The target is a SurA N-terminal domain-containing protein from Staphylococcus aureus, and the sequence used here may be just one domain of it. The site is mostly helical, with a short stretch of loop, and mixes hydrophobic side chains with polar and charged ones. The binder is a 114-residue nanobody.

Target sequence: GAQGSRLPSPDELRRQVLDALIDEKVQLSYARNMGMNVGDAELDSAIENIAAQNQLSLAELRQRMAVDGLDYDRYRTSLREQILVQRLRE

Starting nanobody: QVQLVETGGGLVQPGGSLRLSCTASGFIFSRNDYTWYRQAPGKQRELVAVIDSDGSYTNYTDSVRGRFTISRDNTKNMVYLQMNSLKPEDTAVYYCNVQPWFSWGQGTQVTVSS

Predicted complex (target, then binder):
Amino acid sequence: GAQGSRLPSPDELRRQVLDALIDEKVQLSYARNMGMNVGDAELDSAIENIAAQNQLSLAELRQRMAVDGLDYDRYRTSLREQILVQRLRE
Amino acid sequence: QVQLVETGGGLVQPGGSLRLSCTASGFIFSRNDYTWYRQAPGKQRELVAVIDSDGSYTNYTDSVRGRFTISRDNTKNMVYLQMNSLKPEDTAVYYCNVQPWFSWGQGTQVTVSS
Repeated sequence: GAQGSRLPSPDELRRQVLDALIDEKVQLSYARNMGMNVGDAELDSAIENIAAQNQLSLAELRQRMAVDGLDYDRYRTSLREQILVQRLRE
Repeated sequence: QVQLVETGGGLVQPGGSLRLSCTASGFIFSRNDYTWYRQAPGKQRELVAVIDSDGSYTNYTDSVRGRFTISRDNTKNMVYLQMNSLKPEDTAVYYCNVQPWFSWGQGTQVTVSS
């Protein structure tokens, strides 16, 4: 980076903008306006990792959610949004 | 990273009340769905109650409907389970769980006994 100036790096500037955006809806809108996306395959891999941390396969996690009456589509939407925000901050 | 702490458990007589609390820390994203689960000795963990991110949707397993109330205070990052008209069959370790990461607390013991 530039060593003779006090300007933040692109990554520092991005984080400063994100810290100023306290509303998660605004952060999500910002990510989408930047063209960021999480495809279904990537989302499935993330769900597999979460399931594995709970000693379950993806199919077993989905089945547990169905037994408990938890909406899998709502779960996927929530996870996609959180991955977007996490990626935006990186 | 994400830490959940349940409190408020204890010993109570049948017909009594307890209020459980779940404190979450380490989250940046505040719009999470929460569930309360319970596990009695020798039984599988079962869902008790669910609350969505802004508190507009709640649901309960049939055995607690009308007796338990789930609520949240997003300004304090806390989720609560008010348990009224407690019965011996409500005896269990109660866990809060946060979606979508399926993160668990260590649980709090509730014992309903005369």

Every structure and every change in binding below comes from prediction, with nothing measured. Numbering runs sequentially along each chain, without an antibody numbering scheme. Swaps are always in the binder, and each candidate is built on and compared with the baseline, meaning the best design so far.

At the start, CDR1 lies against target E24, R74, Q82 and V85. CDR3 rests on a largely hydrophobic patch that includes target I50, L61, M65, Y75 and L79, and the framework reaches target N54, D68 and L70.

The first candidate combines D to S at position 52 in CDR2 with P to G at position 100 in CDR3, and it is predicted to fall far below the baseline. Binder D52 only grazes target R74, whereas P100 packs against target Y75, S78, L79 and Q82 and makes a backbone hydrogen bond to Y75. The candidate cannot be placed reliably on the target. Trading a rigid ring for flexible glycine is the likelier cause, but the two swaps are not separated.

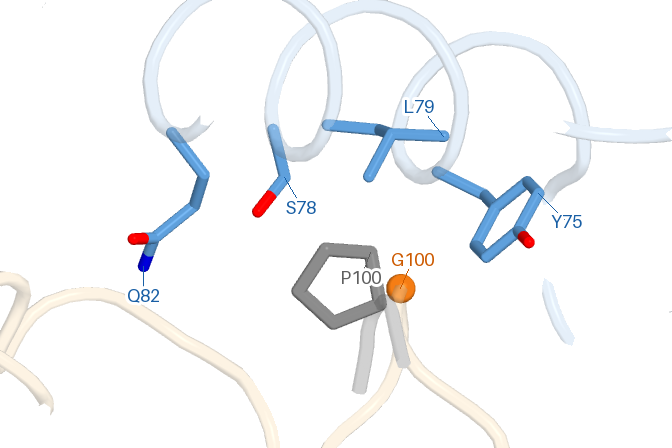
P to G at position 100 beside target Y75, S78, L79 and Q82, with the old side chain gray, the new one orange and target residues blue. The close-ups each come from a single predicted structure, whose polar contacts are dashed; the text counts only contacts that most of the models share.

With W to F at position 101 in CDR3, modeling suggests that the binder loses affinity. The tryptophan lies against target I50 and L79 and both packs on and hydrogen-bonds to Q82. Phenylalanine is smaller, lacks the indole NH and just brushes I50. Binder R31, Y37 and P100 each lose a packing contact too, so the tryptophan may help seat the whole interface.

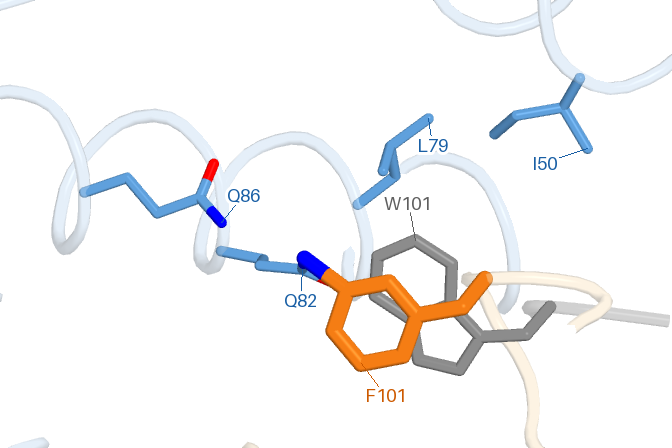
W to F at position 101, with target I50, L79, Q82 and Q86.

Taken together, F to R at position 29 and D to I at position 33, both in CDR1, appear to disfavor predicted binding. The ring of F29 covers target E24, Q82 and V85, while arginine hardly reaches E24 and Q82 and forms no salt bridge with the glutamate. Isoleucine still touches target R74 but cannot pair with its charge as aspartate does. Either loss could explain the result.

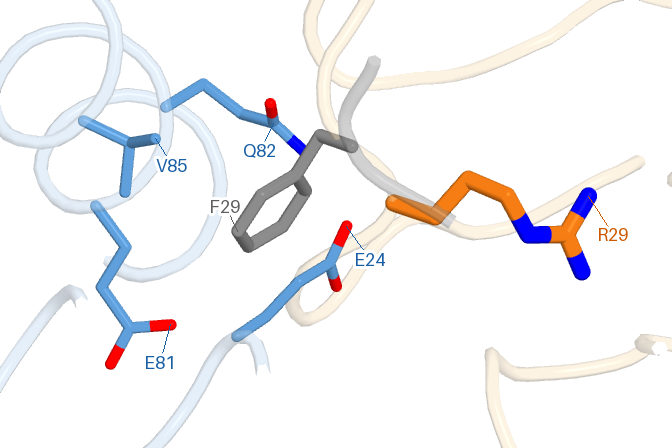
F to R at position 29, with target E24, E81, Q82 and V85.

For N to E at position 32 in CDR1, predicted affinity is diminished versus the baseline. Both side chains make only glancing contact with target Q82, so the contacts do not explain the drop.

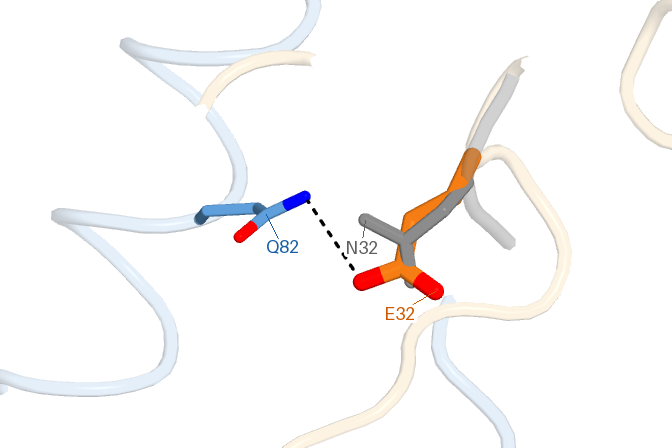
N to E at position 32, next to target Q82.

The binder bearing N to Y at position 32 and D to N at position 33 is expected to engage the target far less tightly than the baseline does. No trustworthy pose emerges, so there are no new contacts to read. The pair puts a bulky ring where asparagine just skims target Q82, and removes the charge that pairs with target R74.

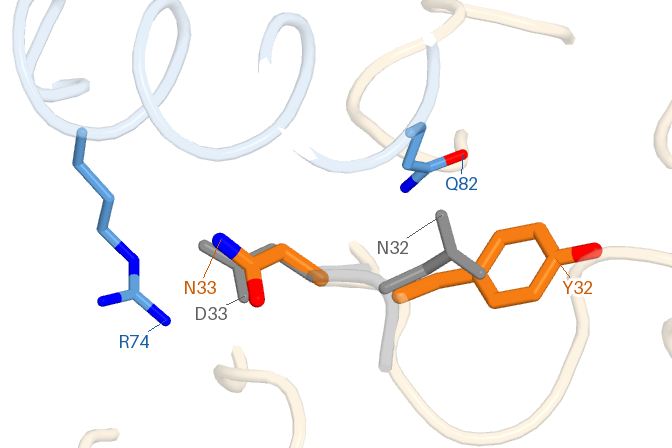
N to Y at position 32 and D to N at position 33, laid onto the earlier design's pose, with target R74 and Q82.

The next candidate has only D to N at position 33, and it underperforms the baseline in the prediction. Asparagine is close to aspartate in shape but neutral, and the salt bridge to target R74 gives way to no stable contact at all. Binder F29, R31 and W101 also lose contacts, suggesting that the charge pair holds its surroundings in place. The drop is smaller than for the previous pair, so tyrosine at 32 probably adds a cost there.

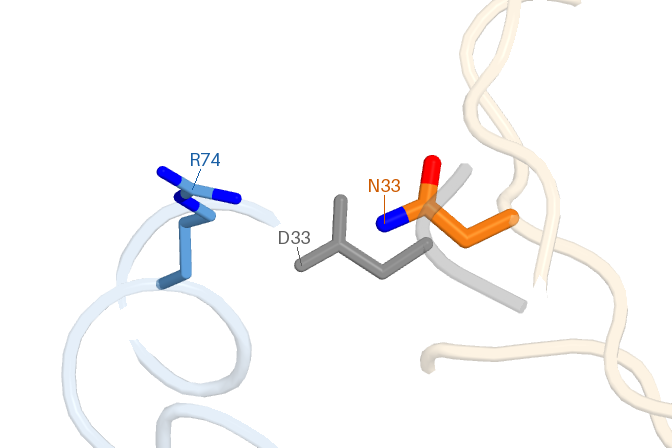
D to N at position 33, next to target R74.

Given R to P at position 31 in CDR1 and P to I at position 100, the modeled binder loses a great deal of affinity. In the baseline, R31 packs against target E24 and makes a backbone hydrogen bond to it, though it also sits near the like charge of target K25. Proline has no backbone NH to donate and restricts the loop, while isoleucine replaces the compact ring lying against target Y75 and L79. With no dependable pose, the blame cannot be divided.

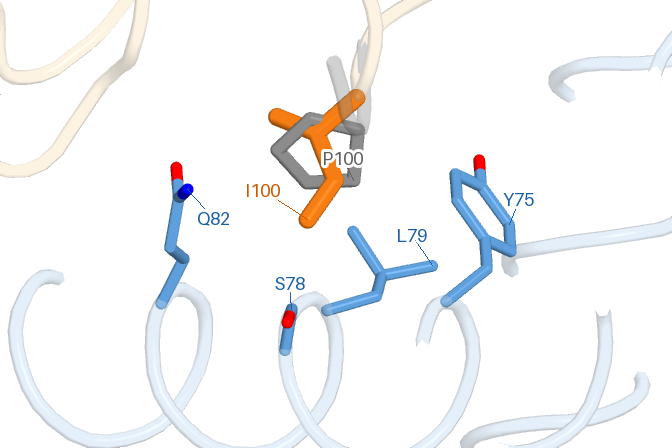
P to I at position 100, with target Y75, S78, L79 and Q82.

Taken on its own, P to V at position 100 appears to disfavor binding in the model. Valine keeps the backbone hydrogen bond to target Y75 and packs against the same residues as proline, and binder Q99 even picks up target L70. Lost contacts are therefore no explanation. My inference is that proline holds CDR3 in a useful shape, which also fits the glycine and isoleucine candidates.

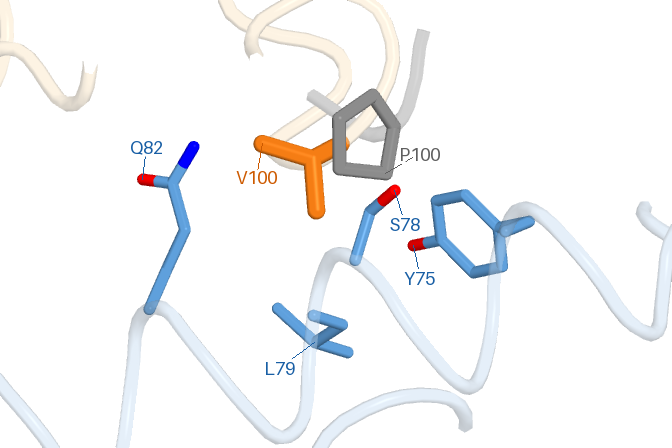
P to V at position 100, with target Y75, S78, L79 and Q82.

With D to Y at position 52, predicted affinity improves over the baseline. Where aspartate scarcely reaches target R74, tyrosine packs against it, and an aromatic face is a good partner for arginine's flat, positively charged end. Binder R31 also gains a salt bridge to target E81, which may contribute. This candidate becomes the baseline.

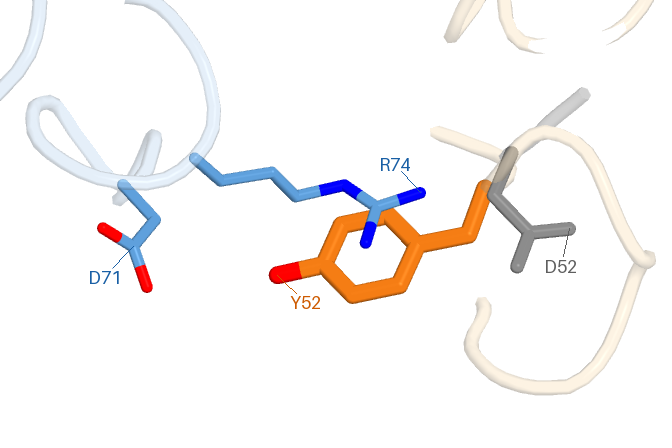
D to Y at position 52, with target D71 and R74.

The binder bearing D to G at position 33 is predicted to hold the target far less tightly than this new baseline does. Aspartate both packs against target R74 and forms the salt bridge, and glycine keeps no lasting contact. The tyrosine at 52 evidently cannot stand in for the charge pair. Glycine may also loosen CDR1.

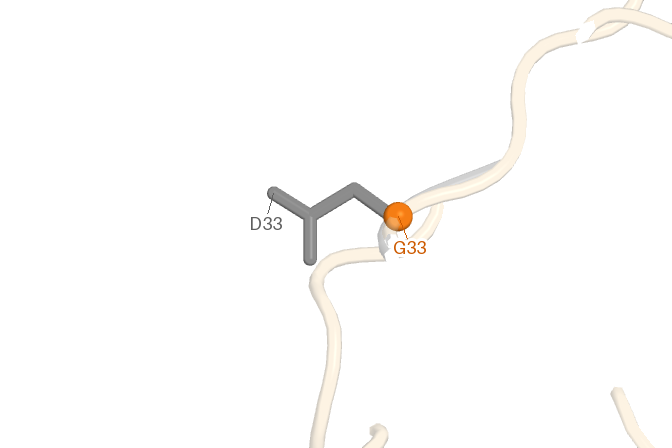
D to G at position 33, with the old binder laid onto the new pose and no target residue close enough to draw.

A candidate with Q to W at position 99 and W to F at position 101, both in CDR3, falls short of the baseline in predicted binding. Glutamine at 99 touches target Y75, and tryptophan extends that to M65 and L70. Meanwhile binder F102 loses M65 and Y75 while gaining target N54, and binder L47 loses L70, so the big ring may simply displace its neighbors. Phenylalanine at 101 again lacks the hydrogen bond to target Q82, and here it misses I50. Since that swap is already unfavorable alone, tryptophan at 99 cannot be judged separately.

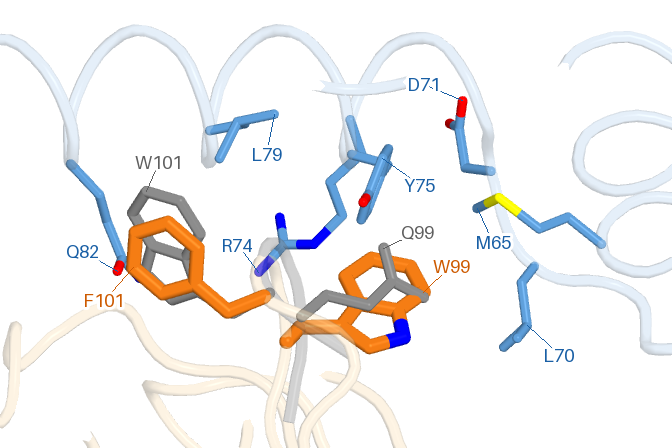
Q to W at position 99 and W to F at position 101, with target M65, L70, Y75, L79 and Q82.

Modeling suggests that with R to L at position 31 and Q to L at position 99, the binder gains affinity. Leucine at 31 gives up the salt bridge to target E81 and packs against E24 and Q82 instead. Leucine at 99 trades glutamine's contact with target Y75 for one with L70, a natural hydrophobic match. Binder F102 gains a backbone hydrogen bond to target N54, although binder F29 loses E24 and Q82 and binder S30 loses its backbone bond to E24. Neither swap can claim the gain alone, and both go into the baseline.

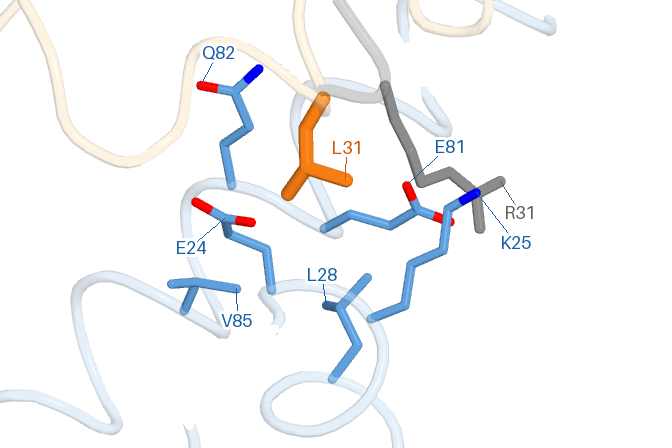
R to L at position 31, with target E24, K25, E81, Q82 and V85.

By itself, V to L at position 50 in CDR2 looks about neutral for predicted binding. Both residues pack against target L70, and binder F102 now touches it too. Valine seems to supply enough hydrophobic surface already, and it stays.

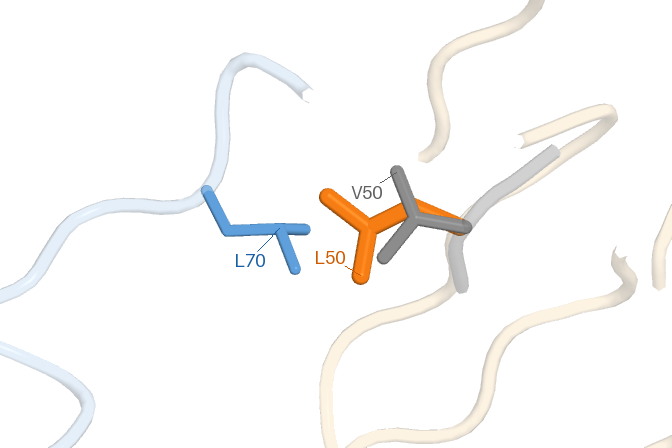
V to L at position 50, next to target L70.

For I to L at position 28 in CDR1, computed affinity is roughly retained. Isoleucine contacts target Q82, and leucine adds E24 and V85. Touching more residues brings no clear benefit here, so the baseline keeps isoleucine.

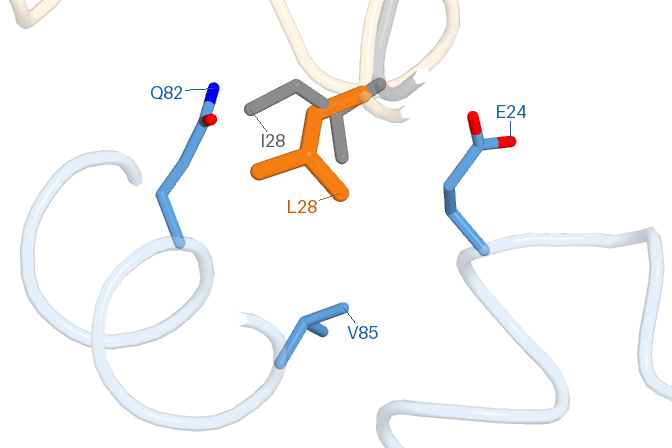
I to L at position 28, with target E24, Q82 and V85.

The binder bearing D to G at position 33 and V to F at position 50 is expected to engage the target much less tightly than the baseline does. Phenylalanine keeps valine's contact with target L70, and binder L47 regains that residue. But the salt bridge to target R74 disappears, along with hydrogen bonds from binder S53 to R74 and from binder W101 to target Q82. Glycine at 33 causes a large drop alone, so this says little about phenylalanine at 50.

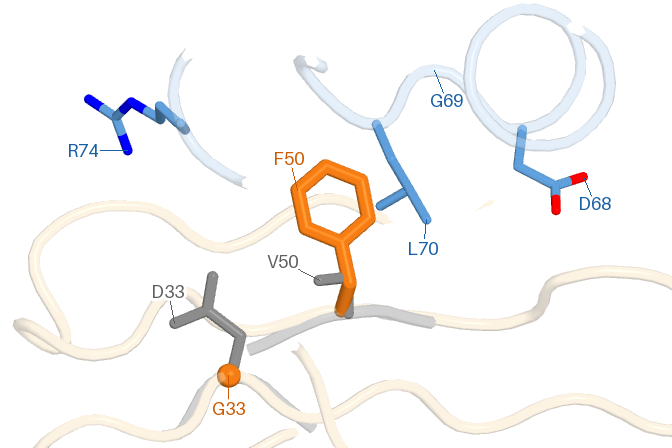
D to G at position 33 and V to F at position 50, with target D68, G69, L70 and R74.

Next is L to Y at position 31, which about matches the baseline in the prediction. Leucine packs against target E24 and Q82, whereas tyrosine only grazes E24. Binder F29 picks up target E24, E81 and Q82, while the hydrogen bonds from binder S53 to target R74 and from binder F102 to target N54 drop out. The gains and losses plausibly cancel, and leucine stays.

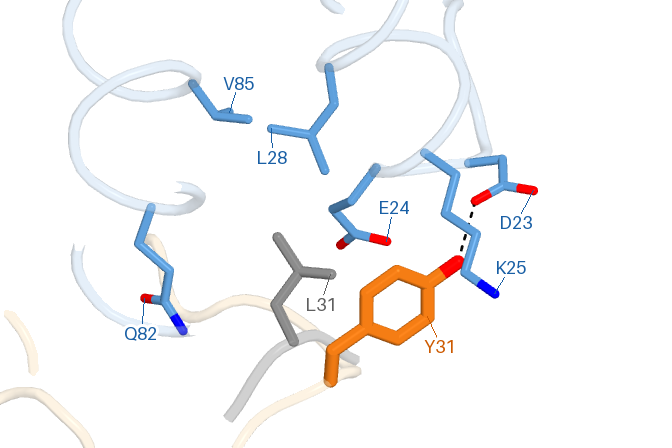
L to Y at position 31, with target E24, K25, Q82 and V85.

Upon swapping L to S at position 31, the binder is modeled to gain affinity. Serine hydrogen-bonds to target E24 and Q82, the same polar side chains that leucine only leans on. Binder F29 also settles against target E24, Q82 and V85, although binder S53 loses its bond to target R74 and binder W101 loses packing on target Q86. F29 recovers contacts with tyrosine at 31 as well, without a net gain, so serine's own hydrogen bonds are the likelier advantage. Serine is carried into the baseline.

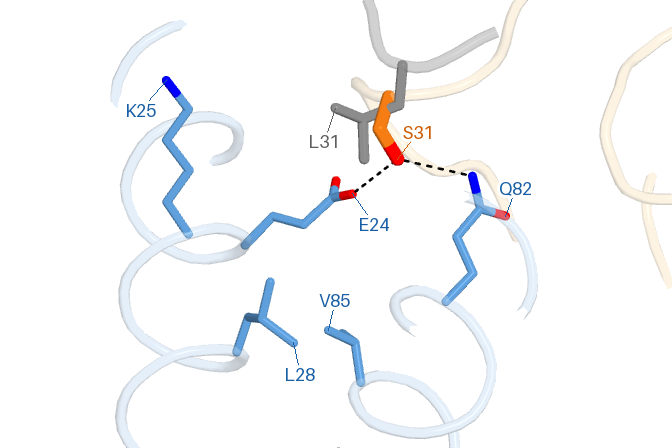
L to S at position 31, with target E24, K25, Q82 and V85.

Together, S to Y at position 30 in CDR1 and D to E at position 33 appear to work against predicted binding. Tyrosine keeps serine's packing on target L21 and its backbone bond to E24, and adds A20, but loses the side-chain hydrogen bond to E24. Glutamate preserves the salt bridge to target R74. Farther away, binder V50 loses target L70 and binder F102 loses target I50 and M65, against new contacts with target V17 and N54. Either larger side chain could be nudging the binder off the hydrophobic patch.

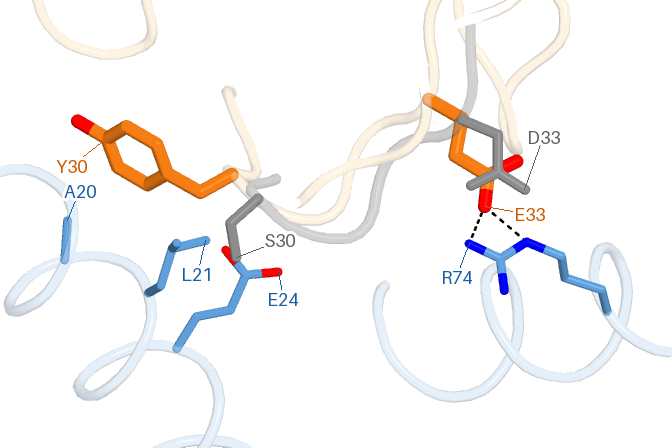
S to Y at position 30 and D to E at position 33, with target A20, L21, E24 and R74.

With Y to F at position 52, predicted affinity stays about level with the baseline. Both rings pack against target R74, suggesting that the aromatic face matters and the hydroxyl adds little. Tyrosine is kept.

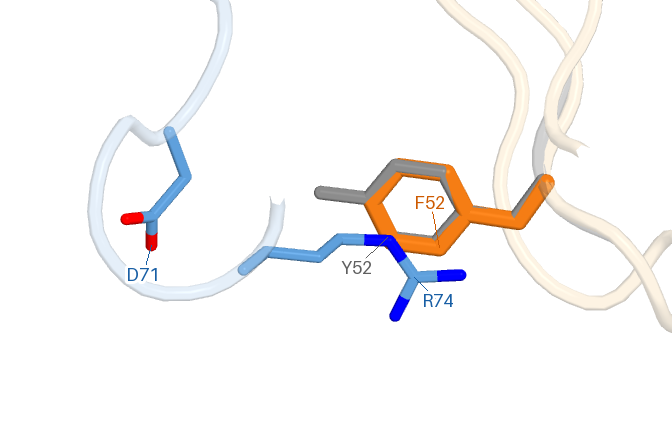
Y to F at position 52, with target D71 and R74.

The best design overall carries R to S at position 31, D to Y at position 52 and Q to L at position 99. It is predicted to bind far better than the starting nanobody, and its interface is modeled with confidence.

Final nanobody: QVQLVETGGGLVQPGGSLRLSCTASGFIFSSNDYTWYRQAPGKQRELVAVIYSDGSYTNYTDSVRGRFTISRDNTKNMVYLQMNSLKPEDTAVYYCNVLPWFSWGQGTQVTVSS

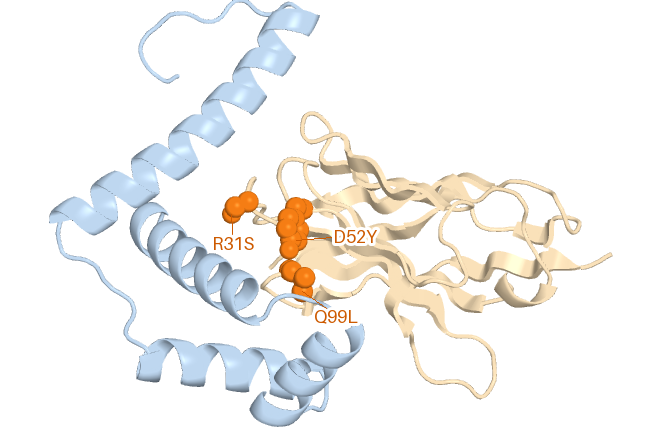
The whole final complex, with the target pale blue, the binder pale orange and side chains that differ from the start as orange spheres.

For this target, the predictions favor meeting R74 with two binder residues: aspartate at 33 for the salt bridge and an aromatic ring, tyrosine or phenylalanine, at 52. Around target E24 and Q82 they favor small hydrogen-bonding side chains, with serine at 31 well supported and serine at 30 tested only within a pair. Binder F29 packs beside them and reaches target V85.

In CDR3, the predictions favor proline at 100 against target Y75 and L79, and tryptophan at 101 to combine hydrophobic packing with a hydrogen bond to target Q82. Binder F102, never swapped, covers target I50, L61, M65 and Y75. Medium-sized aliphatic residues suit target L70: valine or leucine at 50, and probably leucine at 99, though that swap is never isolated. The framework adds hydrogen bonds from binder Y37 to target D68 and from binder W104 to target N54.

The changes to avoid, going by these predictions, are removing the charge at 33, replacing the proline at 100, shrinking the tryptophan at 101 to phenylalanine, and putting glutamate or probably tyrosine at 32. Extra contacts alone, as with the leucines at 28 and 50, are not enough to improve predicted binding.